# Design review: a nanobody against a HipA-like protein

Target, a HipA-like protein or one domain of it: MTMLKRFKKYIKSQVKANDLPCTYEQINHNPKFQLKYHDNSIGCLNFSDDVWSFIYADWFKDQNDLQPLFEFPSKEKFYKSAELWPFFESRIPSIMQPKVQEYLESHPSGRNNEVKLLELFGVTSVNNPYKLIINL

Starting nanobody: EVQLVESGGGLVQTGGSLRLSCTASGSISIFDTMGWYRQVPGTQYELVAGITSSGRITYEDSVKGRFTISRDNAKNTLYLQMNSLKPEDTGMYYCAGRIAFSPYNSWGQGTQVTVSS

Predicted structure:
Amino acid sequence: MTMLKRFKKYIKSQVKANDLPCTYEQINHNPKFQLKYHDNSIGCLNFSDDVWSFIYADWFKDQNDLQPLFEFPSKEKFYKSAELWPFFESRIPSIMQPKVQEYLESHPSGRNNEVKLLELFGVTSVNNPYKLIINL
Amino acid sequence: EVQLVESGGGLVQTGGSLRLSCTASGSISIFDTMGWYRQVPGTQYELVAGITSSGRITYEDSVKGRFTISRDNAKNTLYLQMNSLKPEDTGMYYCAGRIAFSPYNSWGQGTQVTVSS
């Protein structure tokens, strides 16, 4: 591997750290999920210490012609809730669906893991065009 | 385009009750969620209560136990029953609906609620 190739890889890793889609005074680390519309980050969803949090992406805050999401009417607010908002919860399919049952046969503890179910099954919604992508 | 019209606002004493109504000009089935927002001038909008097409209800913490959202699909009407009103509940109340498969919301023009001490 040439020195130039190692340098390009290092620069790419630094750009990824600096390109976090959501910034907030108390949050500067990778959120669990990104909400996306096509290639644009709309917002970030996280679960930590039994609290869900949502904040709009910096790009979305600058879009004066885009209406905020129904549950999150203020683009500048840091949202917290003990319960997952319906916009996200509705993406989790019924446990009676075959795809979910197939997963739960090998991961029985997953029945009570809303974060994991959202990760595995919540990418798309029948109610809106937004995709929810895990941030690794 | 479905239009939303609010009614039922007014002046009420602390501890009193009001019932807001929101009548749609067409079927409310086009909305995957409906709800009530409020705003005190110079502040941000907050979602006071929401109800999804499947019937899932959410409330802002400050109104839980005092406010009740409901809808009547046959009358294309959304309701907000507001009990035990406080001066902090004063504001302009808006009915809104999110159109399914769209980032677009429909909004009413609002109705004023004023709670005197």

The site centers on the target's Q67–S74 loop, where binder T33, Y37, L47, A96 and R98 surround target F70. Binder CDR2 meets the helix bearing target P86 and E89, while CDR1 and CDR3 reach the loop around target N127. Numbering is sequential along each chain, not by an antibody scheme.

All structures and binding changes here are predicted, not measured. Each candidate carries substitutions in the parent sequence, the best binder so far, and is compared with it.

## 1. T33→F and A96→I

When introduced together, T33→F in CDR1 and A96→I in CDR3 are predicted to impair binding severely. Both original residues rest against target F70, and the candidate has no reliable pose. Enlarging both may overcrowd the space around that ring.

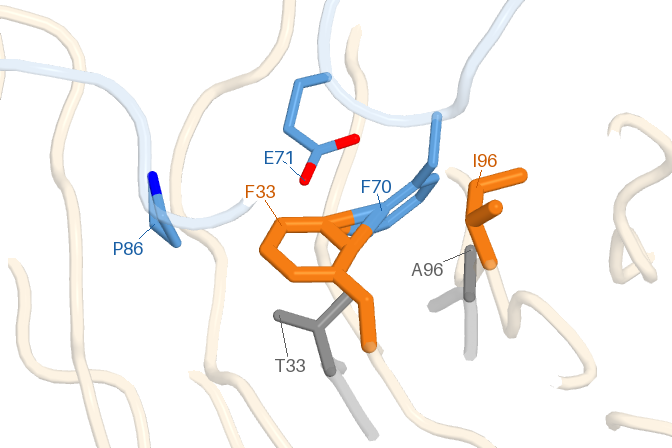
T33→F and A96→I near target F70, E71 and P86, with old side chains gray, new ones orange and target residues blue. The close-ups each come from a single predicted structure, whose polar contacts are dashed; the text follows the consensus of the predictions, so the two can differ.

## 2. T33→L and R56→W

With T33→L and R56→W, modelled binding is far looser, and no dependable pose emerges. In CDR2, R56 hydrogen-bonds to the backbone of target L84, packs against P86 and pairs with E89. Tryptophan cannot form that salt bridge, though leucine beside target F70 may share the blame.

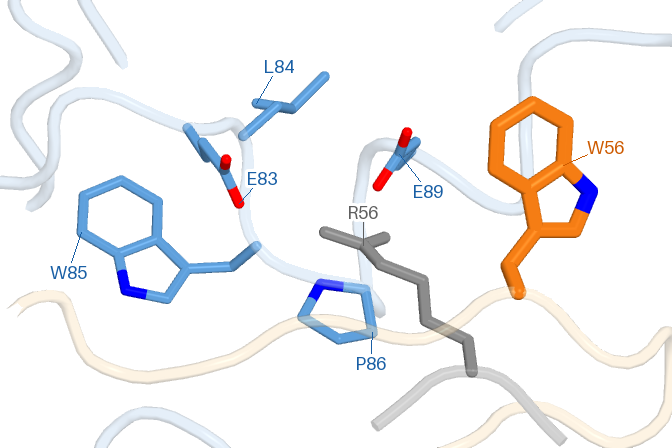
R56→W near target L84, P86 and E89.

## 3. G97→D and R98→G

In the model, G97→D and R98→G make the binder far less sticky, leaving its placement uncertain. Glycine removes the long CDR3 side chain that lies against target F70 and F87, while aspartate adds a charge where G97 grazes F70. Either could be costly.

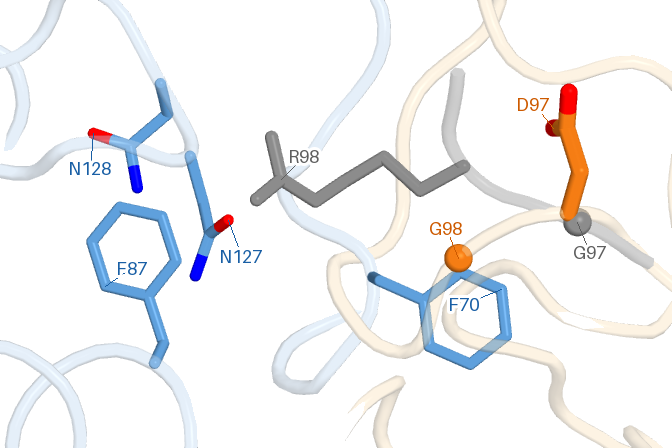
G97→D and R98→G laid onto the parent's pose, with target F70, F87 and N127.

## 4. M34→L and G97→R

The M34→L, G97→R variant loses much of its predicted affinity and has no credible pose. Both original residues only brush target F70, so lost contacts explain little. With aspartate and arginine each appearing in a poor candidate, position 97 may need glycine's small size or flexibility.

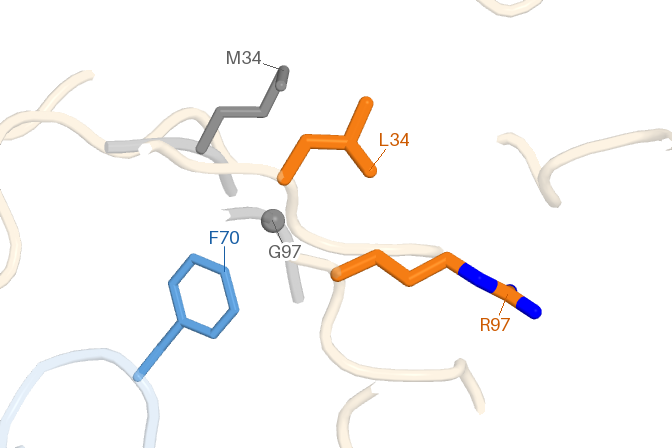
M34→L and G97→R near target F70.

## 5. T33→I and P103→V

Together, T33→I and P103→V are predicted to improve binding. I33 keeps threonine's branched shape and its contact with target F70, and also reaches P86. In CDR3, proline only skims target Q67 and Y130, whereas valine packs against target Y37 and Y130. Binder R56 also gains a salt bridge to target E83. Added hydrophobic packing plausibly helps, and both substitutions enter the parent sequence.

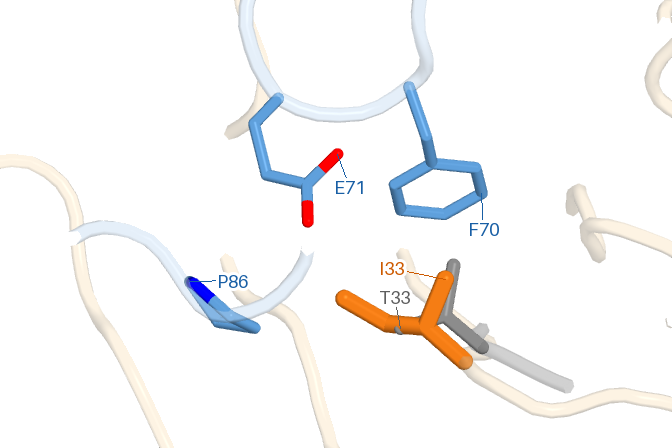
T33→I among target F70, E71 and P86.

## 6. V103→N and N105→L

V103→N with N105→L is expected to bind far more loosely. Polar N103 leaves the target's Y37 and Y130 rings. L105 still meets target F70, but its backbone no longer hydrogen-bonds to Q67. Binder R56 also lets go of target E83, L84 and P86, suggesting a disturbance beyond CDR3.

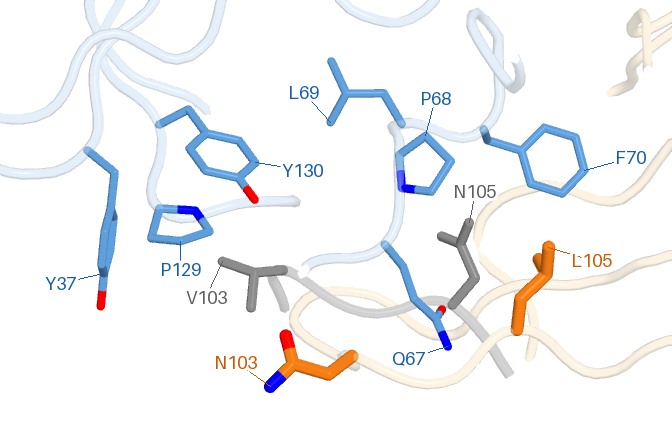
V103→N and N105→L near target Y37, Q67, F70 and Y130.

## 7. F101→L and Y104→K

F101→L and Y104→K make the binder stickier in the model, and both are carried forward. L101 keeps the backbone hydrogen bond with target N127 and the packing on N128, but no longer packs against V126 or N127. K104 lies against target Q67, as tyrosine does. Binder R98 moves from target F70 to L69 and hydrogen-bonds to the P68 backbone, while binder R56 releases target E83 and L84. These exchanges do not clearly explain the gain.

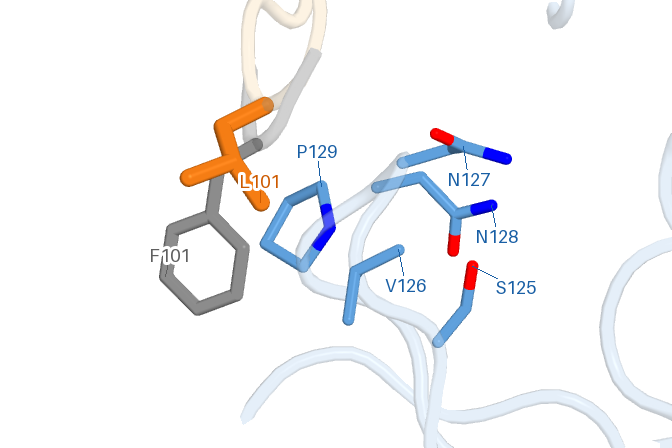
F101→L beside target V126, N127 and N128.

## 8. T52→Y and V103→N

The T52→Y, V103→N variant loses predicted affinity. In CDR2, threonine hardly reaches target P86, whereas tyrosine packs against P86 and E71 and hydrogen-bonds to E71. However, N103 holds no stable contact, binder D32 leaves target N127, and binder R98 trades target P68 and L69 for F70 and E71. Asparagine at 103, shared with candidate 6, is the likelier liability.

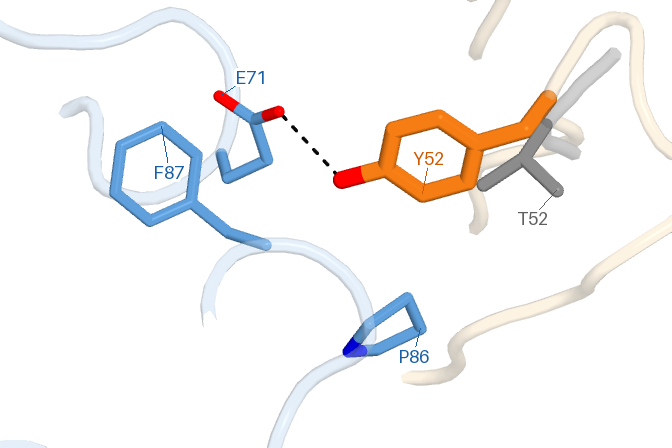
T52→Y near target E71, P86 and F87.

## 9. T58→I and R98→V

When combined, T58→I and R98→V are predicted to impair binding sharply. I58 in CDR2 keeps target P86 and adds E71. V98 touches target F70, but lacks arginine's reach to L69 and its hydrogen bond to P68. Binder A96, A100 and K104 also lose their packing, so shortening residue 98 may unsettle CDR3.

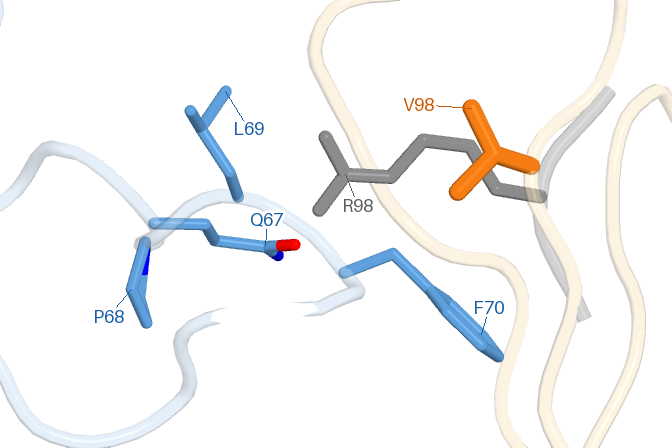
R98→V beside target P68, L69 and F70.

## 10. R56→K and A100→K

With R56→K and A100→K, computed binding is looser. Lysine at 56 preserves the salt bridge to target E89. In CDR3, alanine sits against target N127, which the longer K100 only grazes. Binder I33 loses target E71, and binder R98 again shifts away from target P68 and L69. Keeping the charge at 56 is not enough in this pairing.

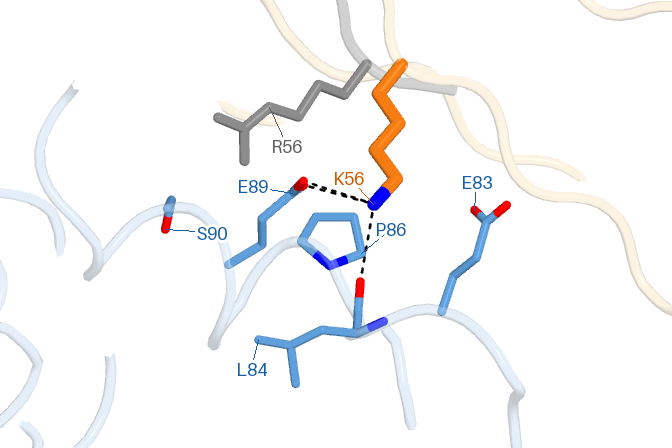
R56→K near target P86 and E89.

## 11. G35→S and T58→N

G35→S and T58→N render the modelled binder much less sticky. The pose shifts: N58 leaves target P86 to hydrogen-bond with the F70 backbone, while binder Y37 loses its own bond to that backbone. G35 lightly touches target F70, but serine makes no lasting contact. The new polar interactions appear to be poor compensation for the original seating.

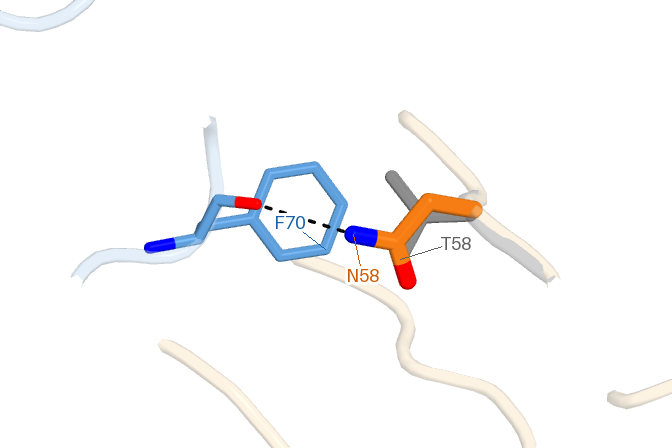
T58→N at target F70, with the parent laid onto the new pose.

## 12. D32→G and T52→F

The D32→G, T52→F variant roughly keeps its predicted affinity, and the parent sequence stays. F52 covers target E71 and P86 but has no hydroxyl to bond with E71. Glycine gives up CDR1's contact with target N127. Gain and loss may cancel.

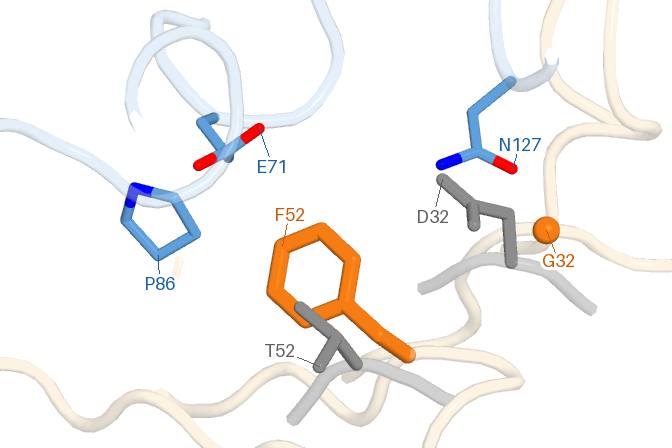
D32→G and T52→F with target E71, P86 and N127.

## 13. I33→E and G97→R

Introducing I33→E and G97→R is predicted to impair binding severely, with no trustworthy pose. Glutamate replaces a hydrophobic contact on target F70 and E71 and could repel E71. Arginine at 97 also appears in candidate 4, however, and could account for the result alone.

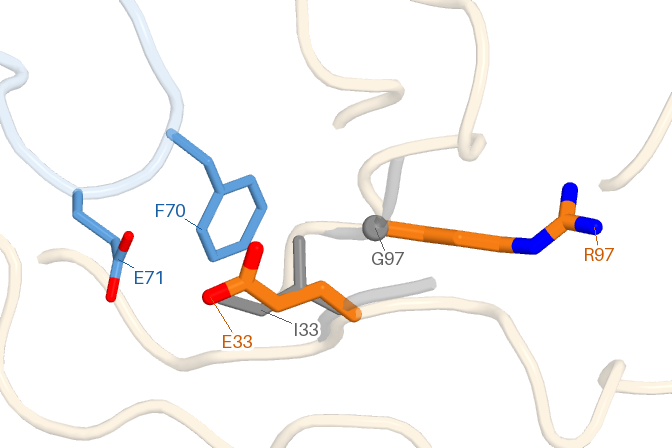
I33→E and G97→R laid onto the parent's pose, with target F70 and E71.

## 14. T52→K and V103→P

T52→K with V103→P is expected to bind far more loosely. K52 packs against target P86 but forms no salt bridge with E71. Proline gives up valine's light contact with target P129 and Y130. These small changes hardly explain so large a drop, though it fits a preference for valine at 103.

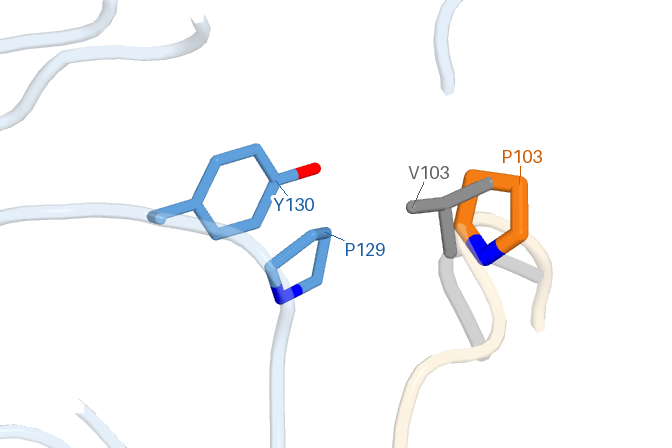
V103→P near target P129 and Y130.

## 15. D32→E and T52→Y

D32→E and T52→Y make the binder stickier in the model, and both are kept. E32 retains the contact with target N127. Y52 again hydrogen-bonds to target E71 and packs against E71 and P86, while binder T58 leaves P86. Binder R98 adds target F70, and binder V103 settles on target Y130. Candidate 8 has the same tyrosine and parent, so the accompanying substitution evidently matters.

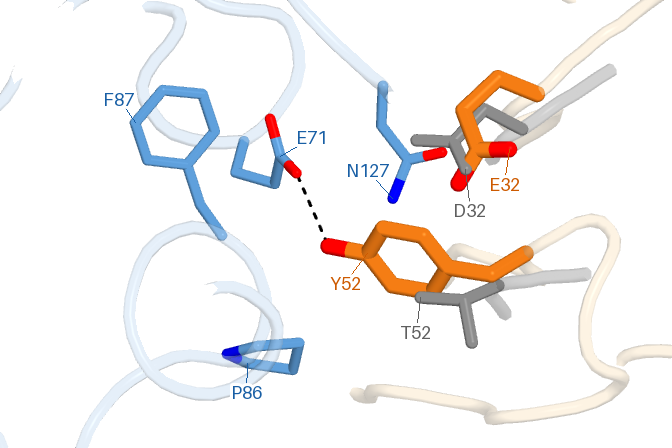
D32→E and T52→Y with target E71, P86, F87 and N127.

## The resulting design

Candidate 15 is the best overall, with a confidently modelled interface and far better predicted binding than the start. It carries D32→E, T33→I, T52→Y, F101→L, P103→V and Y104→K.

Final sequence: EVQLVESGGGLVQTGGSLRLSCTASGSISIFEIMGWYRQVPGTQYELVAGIYSSGRITYEDSVKGRFTISRDNAKNTLYLQMNSLKPEDTGMYYCAGRIALSVKNSWGQGTQVTVSS

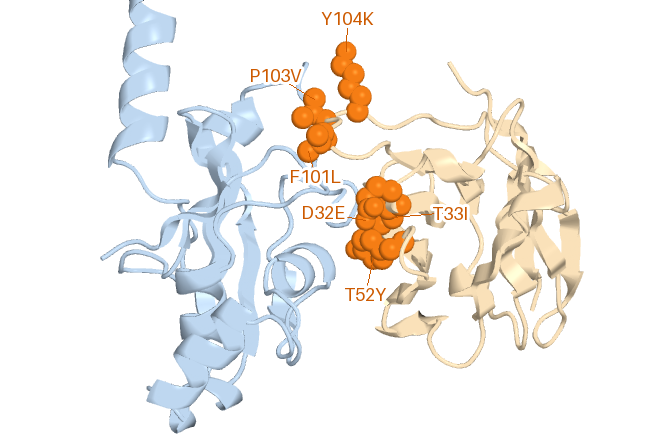
The final complex, with the target pale blue, the binder pale orange and side chains that differ from the start as orange spheres.

## What this target wants

Because substitutions come in pairs, individual preferences are inferences. The predictions favor enclosing target F70 with binder I33, Y37, L47, A96, R98 and N105, and preserving the hydrogen bond from binder Y37 to its backbone. Binder position 33 suits a branched hydrophobic residue, and 98 a long one able to hydrogen-bond to target P68.

In CDR2, they favor tyrosine at 52, whose ring covers target P86 while its hydroxyl can bond to E71, and arginine at 56 opposite target E89. At the target's N127 loop, they favor binder E32, a small residue at 100 and leucine at 101, whose backbone pairs with N127. Compact, hydrophobic V103 fits against target Y37, P129 and Y130, with binder K104 and N105 at target Q67.

The predictions argue against charged residues at binder 97, shortening R98, asparagine or proline at 103, and enlarging 33 and 96 together. They also disfavor new contacts that come at the cost of the original seating on target F70.